Designing a nanobody against a DUF4296 domain-containing protein

The target is a DUF4296 domain-containing protein from Bacteroidota.

Target sequence: MEIMQEKDSRSIARIYLFSAFIFCSSIITGCFEDPRDSANIVAPSGIIAKDSFVLLLSDIQLIEAASKNRVWRNDDVKKRLGEAYLEVFEKYSVSKEEFETSHAWWWSHPVAMKSVLLEVTENLSQLEAER

Starting nanobody, numbered sequentially along the chain: QVQLVESGGGLVQAGGSLRLSCAASRRIDSFKVMAWFRQAPGKEREFVAKILIDYDFITYGDSVKGRFTISRDKGKNTVYLQMDSLKPEDTAVYYCAAKVGGGVGRYDSDYDYWGQGTQVTVSS

The predicted pose of the binder on its target:
Amino acid sequence: MEIMQEKDSRSIARIYLFSAFIFCSSIITGCFEDPRDSANIVAPSGIIAKDSFVLLLSDIQLIEAASKNRVWRNDDVKKRLGEAYLEVFEKYSVSKEEFETSHAWWWSHPVAMKSVLLEVTENLSQLEAER
Amino acid sequence: QVQLVESGGGLVQAGGSLRLSCAASRRIDSFKVMAWFRQAPGKEREFVAKILIDYDFITYGDSVKGRFTISRDKGKNTVYLQMDSLKPEDTAVYYCAAKVGGGVGRYDSDYDYWGQGTQVTVSS
């Protein structure tokens, strides 16, 4: 797995980690008062719609959990993470750029993003119950 | 053999609207992605819009965001492109494409089946 794929995969993972922390901080501080930022917001054209974004993020959270639980060897983590992200992007037929644009948009709307993350948690809880 | 047939092209004045249709010879549920591309004279083929059939996941090219809408007919073999607020720059041959294989669906090389195209001309 080449340096570019590995670098791209780590960049995406870092965006997620920072986005999660920023989301929690924004809620605690109460900095966002945009009235259009609601759980029922409709994503504009060119942004991944809520239902699809929830599915995509659910798959990404499974990848992140596997990485953090040290299921993979350290020397394999970069390669496996890169391969897993590429597989998710192809599963949803989205480019890295389409994902990054949508990810930034959703995080700029923290009330709406909270609703997304709650649905992701529900999806992951249902997968656990089916085991 | 898969066949895609575009229709609805024509001449329209700037600011007007047009609706393109793409009829597939097989159920569109057999495709992973359906898309519209366009090619203006002297330019490379440009991504316009895609829809993931199983998830109704939709994205657009930057030049058409907010003006064009891709959709499909439930229970039929047809995908549509509603084009509003048309500009002379939208003048092109519009192609319908379908994907069953790999790739992320933004490049013409990702698509397995293509229609013959329909001409859209927007006069100033």
């Amino acid at each position: 797995m080449e340096i570019m794929q590995e670098k791209d995969s780590r960049s995406i993972a870092r965006i997620y980690l920072f986005s999660a922390f920023i989301f929690c901080s924004s809620i605690i501080t109460g900095c966002f008062e945009d009235p259009r930022d609601s759980a029922n917001i409709v994503a504009p054209s060119g942004i991944i719609a809520k239902d699809s974004f929830v599915l995509l993020l659910s798959d990404i959270q499974l990848i992140e959990a596997a990485s953090k639980n040290r299921v993979w060897r350290n020397d394999d983590v970069k390669k496996r993470l890169g391969e897993a992200y590429l597989e998710v992007f192809e599963k949803y037929s989205v480019s890295k750029e389409e994902f990054e644009t949508s990810h930034a948009w959703w995080w700029s709307h923290p009330v709406a993003m909270k609703s997304v993350l709650l649905e992701v948690t529900e999806n992951l809880s249902q997968l656990e119950a089916e085991r | 053999q898969v066949q895609l047939v575009e229709s609805g092209g024509g001449l329209v004045q700037a600011g007007g609207s047009l609706r393109l249709s793409c009829a597939a010879s097989r159920r569109i549920d057999s495709f992973k992605v359906m898309a519209w591309f366009r090619q203006a004279p002297g330019k490379e083929r440009e991504f316009v819009a895609k829809i993931l059939i199983d998830y109704d996941f939709i994205t657009y090219g930057d030049s058409v965001k907010g003006r064009f809408t891709i959709s499909r007919d439930k229970g039929k073999n047809t995908v549509y492109l509603q084009m509003d607020s048309l500009k002379p720059e939208d003048t092109a041959v519009y192609y319908c494409a379908a994907k069953v294989g790999g790739g992320v669906g933004r490049y013409d090389s990702d698509y397995d089946y293509w229609g013959q195209g329909t001409q859209v001309t927007v006069s100033s």

Every structure and binding outcome here is a computed prediction, not a measurement.

1. Problem: The starting nanobody is the first working design, and it has no reliable modelled position on the target, so its contacts are unknown. Were it to carry Gly103Asn in CDR3, how would it fare? Solution: Likely worse. The mutant cannot be placed reliably either, so contacts do not explain the decline.

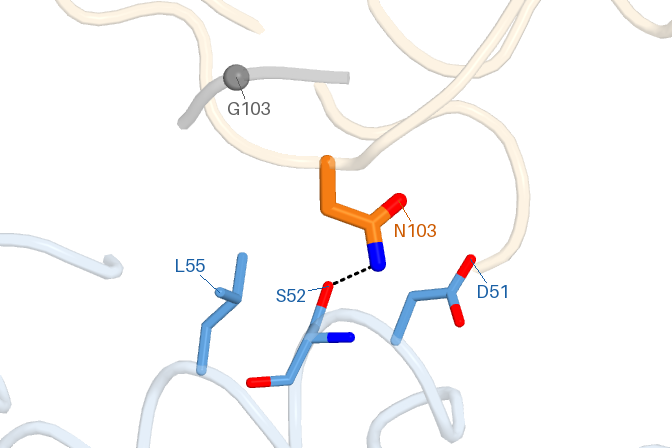
Gly103Asn near target Asp51, Ser52 and Leu55, with the old binder laid onto the new pose, the old side chain gray, the new one orange and target residues blue. In every panel, a dashed line is a polar contact in that particular model; the text counts only contacts that most of the models share.

2. Problem: Binder Lys50, in CDR2, likewise has no known partner. Following Lys50Tyr, how does the mutant compare with the working design? Solution: It is predicted to bind worse. A flexible, positive side chain becomes an aromatic ring, but the pose stays uncertain and offers no structural reason.

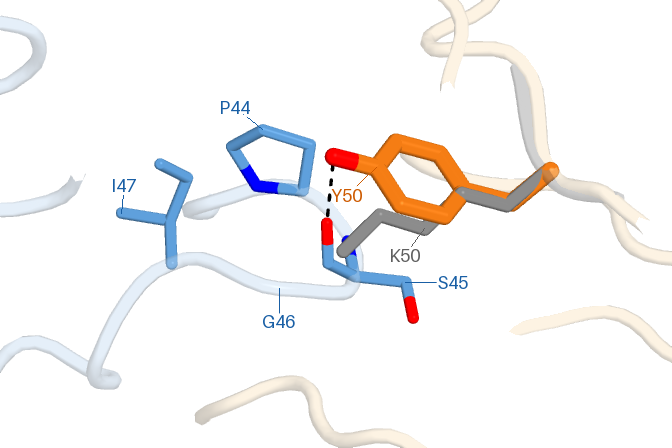
Lys50Tyr near target Pro44, Ser45, Gly46 and Ile47, with the old binder laid onto the new pose.

3. Problem: Binder Tyr55 and Thr59 also lie in CDR2, their contacts unknown. Do Tyr55Met and Thr59Asn together cost us anything in binding? Solution: No, predicted binding improves greatly, and this becomes the working design. A definite pose emerges: Met55 rests against target helix residues Ser52 and Tyr92, while Asn59 touches target Gly46 and hydrogen-bonds to Glu98. Flexible methionine may fit where a rigid ring cannot, but neither swap is tested alone.

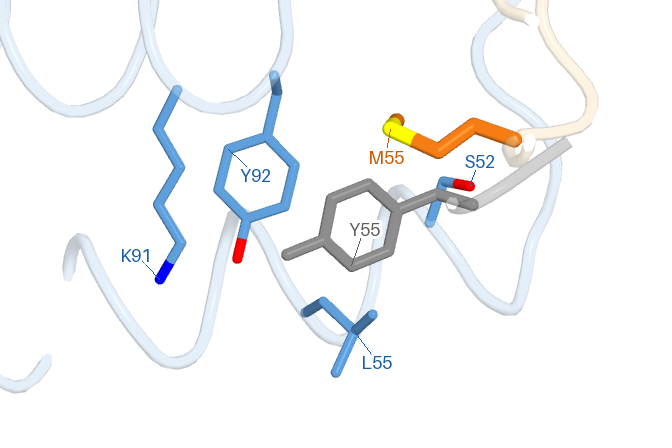
Tyr55Met with target Ser52, Leu55, Lys91 and Tyr92.

4. Problem: Binder Asp56, in CDR2, lies against target Ala49, and their backbones share a hydrogen bond. Were the binder to carry Asp56Asn, how would it fare? Solution: Likely worse than the working design. Asn56 keeps no steady contact, and neighbouring Met55 loses target Tyr92. The two side chains are similar in size, so altered charge or hydrogen bonding may shift the loop.

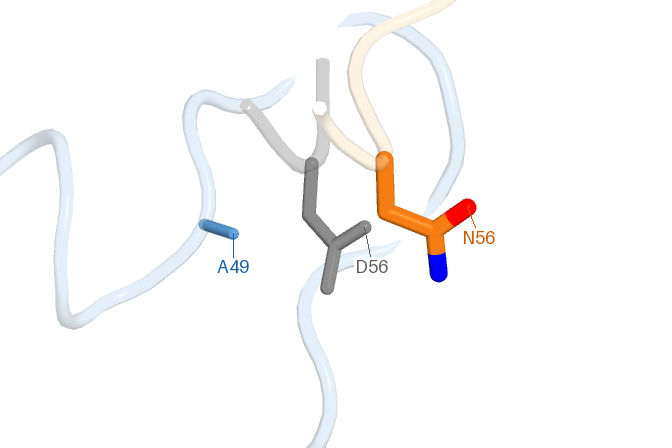
Asp56Asn with target Ala49.

5. Problem: Binder Arg106, in CDR3, leans on target Glu98 and forms a salt bridge with it. Following Arg106Pro, how does the mutant compare? Solution: It is predicted to bind worse. Pro106 has no lasting contact, binder Lys99 loses its hydrogen bond to target Ser93, and binder Val104 leaves target Phe89 and Val94. Proline removes the charge pairing and probably reshapes the loop as well.

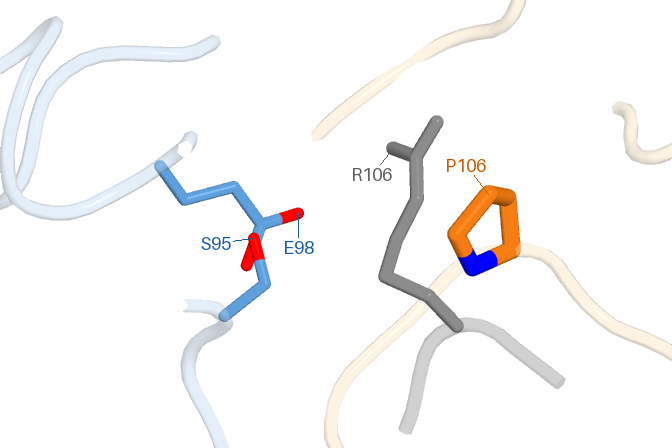
Arg106Pro with target Ser95 and Glu98.

6. Problem: Binder Lys99, in CDR3, hydrogen-bonds to Ser93 in a target loop. Does Lys99Arg cost us anything? Solution: Yes, a great deal of predicted binding is lost, and the pose becomes uncertain. The positive charge is preserved, which suggests that arginine's broad, flat tip does not suit a site that accepts lysine's small amine.

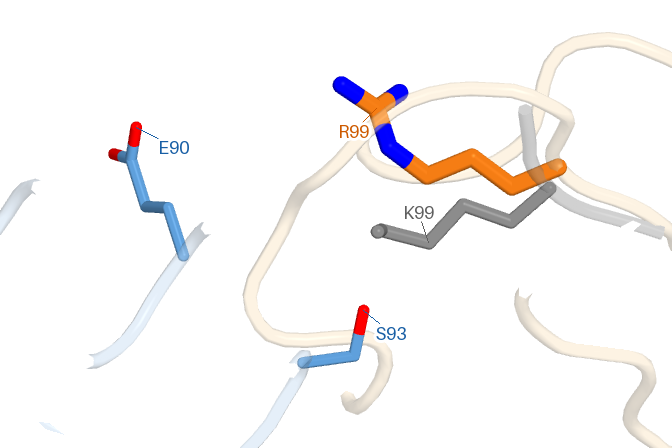
Lys99Arg with target Glu90 and Ser93.

7. Problem: Binder Gly103 only grazes target Glu90 and Ser93. Were the binder to carry Gly103His, how would it fare? Solution: Likely far worse, with no dependable pose. Asparagine also does poorly here in the starting design, so CDR3 may need glycine's small size or backbone freedom.

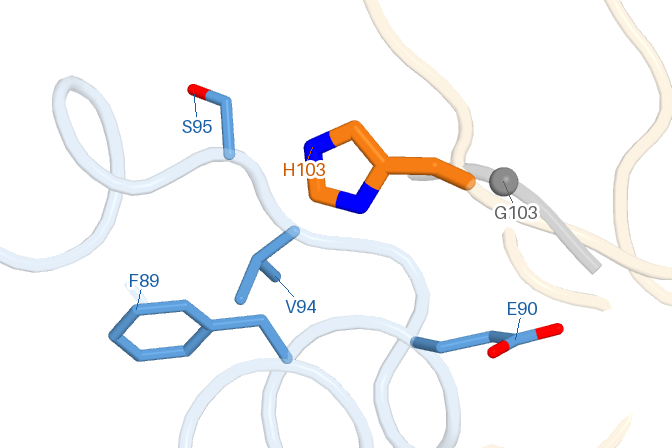
Gly103His with target Phe89, Glu90, Val94 and Ser95.

8. Problem: Binder Asp56 bonds to the backbone of target Ala49, while binder Asn59 meets target Gly46 and Glu98. Following Asp56Asn and Asn59Thr, how does the mutant compare? Solution: It is predicted to bind worse. Asn56 loses Ala49, and Thr59 gives up Gly46 but rests against Glu98, keeping that hydrogen bond. Since Asp56Asn is harmful alone in this working design, it could account for the decline.

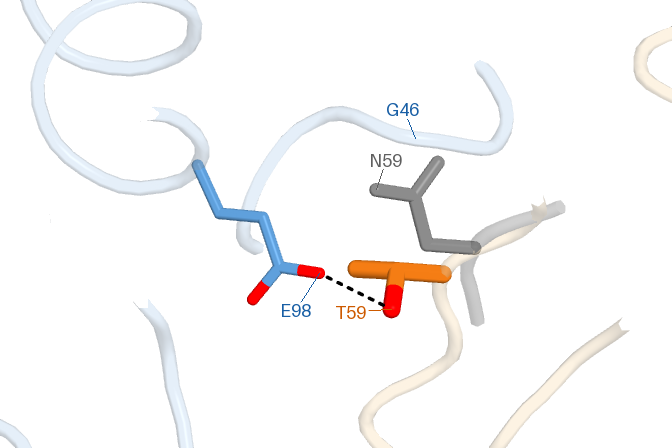
Asn59Thr with target Gly46 and Glu98.

9. Problem: Binder Ile58, in CDR2, shares a backbone hydrogen bond with target Gly46. Does Ile58Tyr cost us anything? Solution: Yes, modelled binding weakens. Tyr58 keeps that bond and reaches target Ser45, but the binder loses Asp56's bond to target Ala49, Asn59's contact with Gly46 and Arg106's close fit against target Glu98. Accommodating the ring may nudge the rest of the interface out of place.

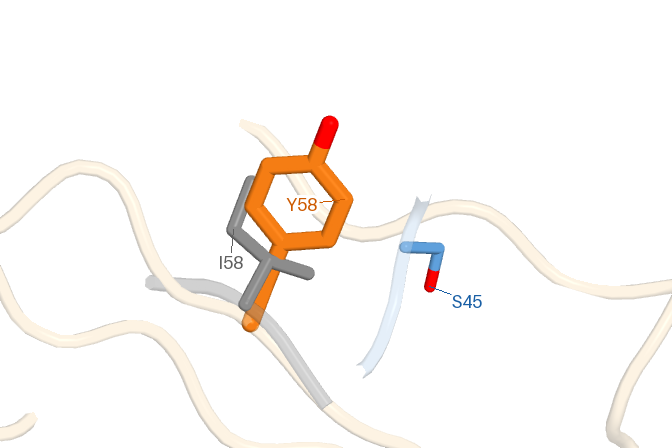
Ile58Tyr with target Ser45.

10. Problem: Binder Phe57, in CDR2, nestles among target Gly46, Ile47, Ile48, Val94 and Glu98, and binder Arg106 pairs with that glutamate. Were the binder to carry Phe57Leu and Arg106His, how would it fare? Solution: Likely far worse, and it can no longer be placed reliably. Leucine may underfill this largely nonpolar patch, while the shorter, mostly neutral histidine is a poor salt-bridge partner. Their effects cannot be separated.

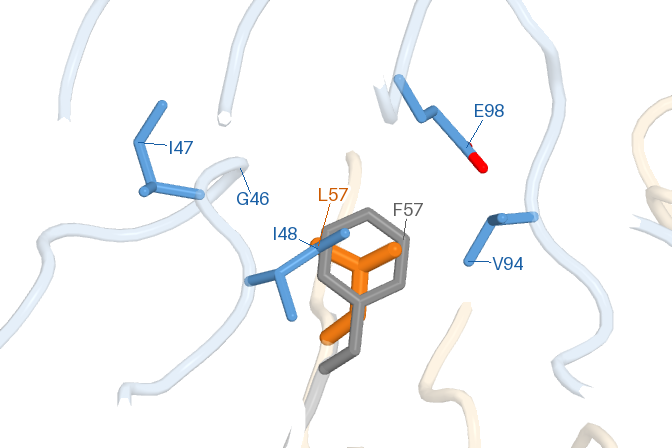
Phe57Leu with target Gly46, Ile47, Ile48, Val94 and Glu98.

11. Problem: Binder Leu52, in CDR2, sits against target Ser93. Following Leu52Val, how does the mutant compare? Solution: It is predicted to bind better and becomes the working design. Val52 still touches Ser93, while binder Asp56 loses its backbone bond to target Ala49. A shorter side chain may sit more comfortably against the target loop, though the contacts do not explain the gain.

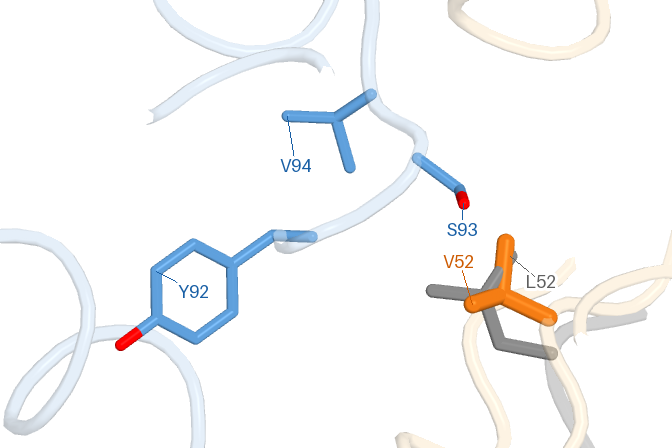
Leu52Val with target Tyr92, Ser93 and Val94.

12. Problem: Binder Asn59 touches target Gly46 and hydrogen-bonds to Glu98, the salt-bridge partner of binder Arg106. Do Asn59Phe and Arg106Tyr cost us anything? Solution: Yes, predicted binding falls sharply, leaving no trustworthy pose. Two bulky, neutral rings may crowd Glu98 and deprive it of favorable partners, although either swap could dominate.

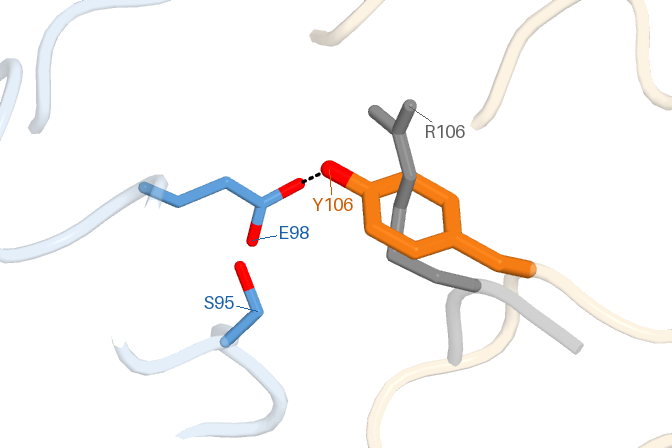
Arg106Tyr with target Ser95 and Glu98.

13. Problem: Binder Val52 touches target Ser93, and binder Phe57 covers the patch around target Ile47, Ile48 and Val94. Were the binder to carry Val52Tyr and Phe57Leu, how would it fare? Solution: Likely far worse, with its placement unresolved. Tyrosine may be too large where valine outperforms leucine. Both mutants containing Phe57Leu fare badly, but neither isolates it.

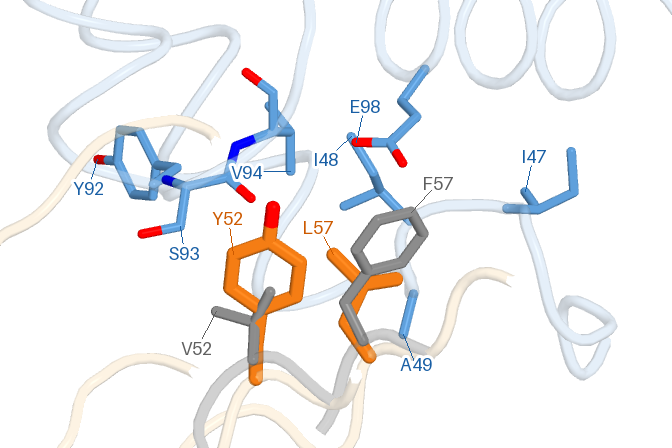
Val52Tyr and Phe57Leu near target Ile47, Ile48, Tyr92, Ser93 and Val94, with the mutant laid onto the earlier design's pose.

14. Problem: With Val52 in place, binder Asp56 has no steady partner, while binder Asn59 still meets target Gly46 and Glu98. Following Asp56Asn and Asn59Thr, how does the mutant compare now? Solution: It is predicted to bind comparably, and the working design stays. Asn56 gains no lasting contact, and Thr59 again leaves Gly46 to rest against Glu98 and hydrogen-bond to it. The pair may be tolerated now because position 56 has no bond with target Ala49 left to lose.

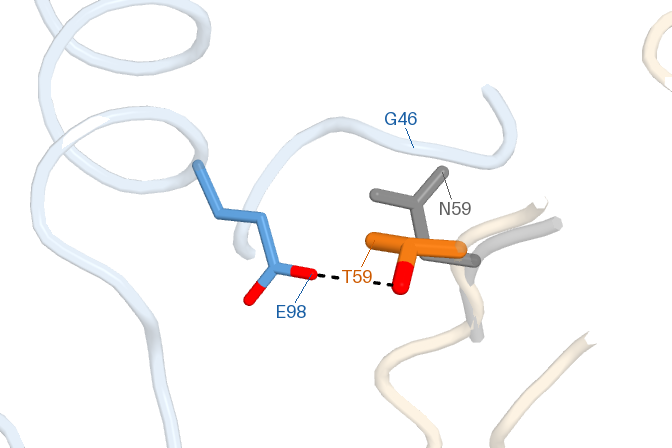
Asn59Thr beside target Gly46 and Glu98.

15. Problem: Binder Met55 contacts target Ser52 and Tyr92, while Val104 in CDR3 lies against target Phe89, Glu90, Val94 and Ser95. Do Met55Gly and Val104Pro cost us anything? Solution: Yes, predicted binding drops. Gly55 merely brushes Ser52, and Pro104 retains only Val94 and Ser95. Binder Tyr60 reaches target Ser45, and the backbone of binder Gly103 bonds to target Glu90 and Ser93, but binder Lys99 loses its hydrogen bond and Arg106 its snug fit on target Glu98. The new contacts apparently cannot make up for the lost ones.

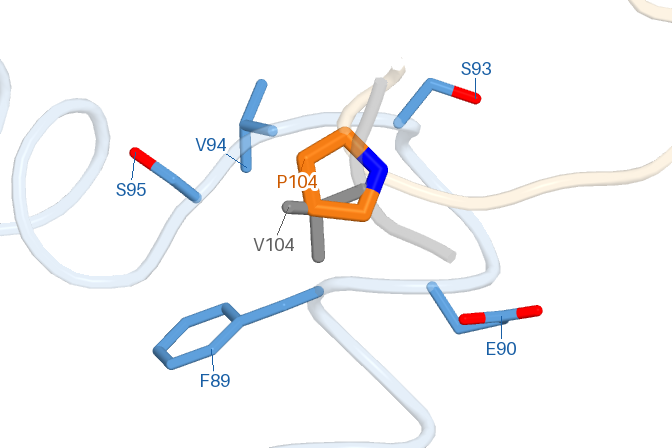
Val104Pro with target Phe89, Glu90, Ser93, Val94 and Ser95.

16. Problem: Binder Asp29, in CDR1, has no steady target contact, and binder Asn59 meets target Gly46 and Glu98. Were the binder to carry Asp29Ser and Asn59Thr, how would it fare? Solution: Likely better, and both swaps are kept. Ser29 makes no lasting contact, Thr59 rests against Glu98, and binder Lys32 gains a hydrogen bond to the backbone of target Lys91. Removing a nearby negative charge may free Lys32, though neither swap is isolated.

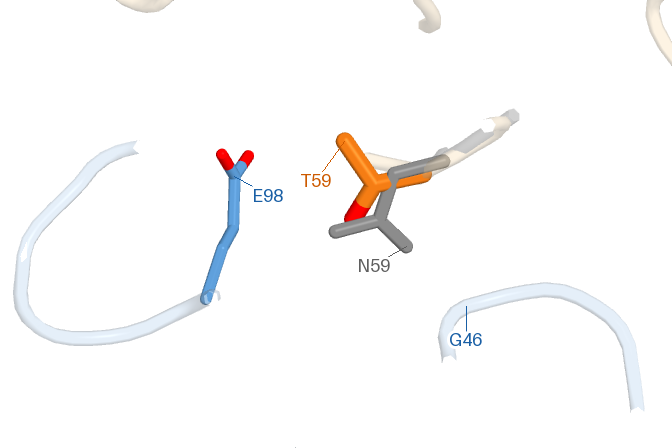
Asn59Thr alongside target Gly46 and Glu98.

Mutant 16 is the best design overall and is predicted to bind far better than the start, with a confidently modelled interface. It carries Asp29Ser, Leu52Val and Tyr55Met. Position 59 is back to its original threonine, so this pose does not require asparagine there.

Final sequence: QVQLVESGGGLVQAGGSLRLSCAASRRISSFKVMAWFRQAPGKEREFVAKIVIDMDFITYGDSVKGRFTISRDKGKNTVYLQMDSLKPEDTAVYYCAAKVGGGVGRYDSDYDYWGQGTQVTVSS

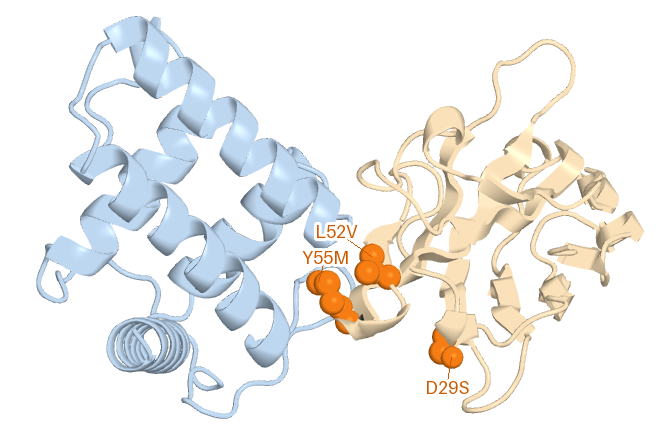
The whole final complex, with the target pale blue, the binder pale orange and the side chains that differ from the start as orange spheres.

The predictions favor a binder that covers the target's Gly46 to Ile48 loop and its Phe89 to Glu98 stretch with well-fitted nonpolar side chains. On the binder, that means aromatic Phe57 spanning both regions, flexible Met55 against target Ser52 and Tyr92, compact Val52 beside target Ser93, and Val104 against target Phe89 and Val94.

They also favor precisely placed positive groups. Binder Lys50 and Arg106 form salt bridges with target Glu98, with a small polar residue at binder position 59 alongside. Binder Lys50 and Lys99 hydrogen-bond to target Ser93, and binder Lys32 reaches the backbone of target Lys91, perhaps helped by a neutral residue at binder position 29. Binder Ile58 adds a backbone bond to target Gly46.

The predictions argue against enlarging binder Gly103, and against arginine at 99, tyrosine at 58 or proline at 106. Less directly, paired swaps warn against rings at binder positions 52 and 59, and against shrinking Met55 or Phe57.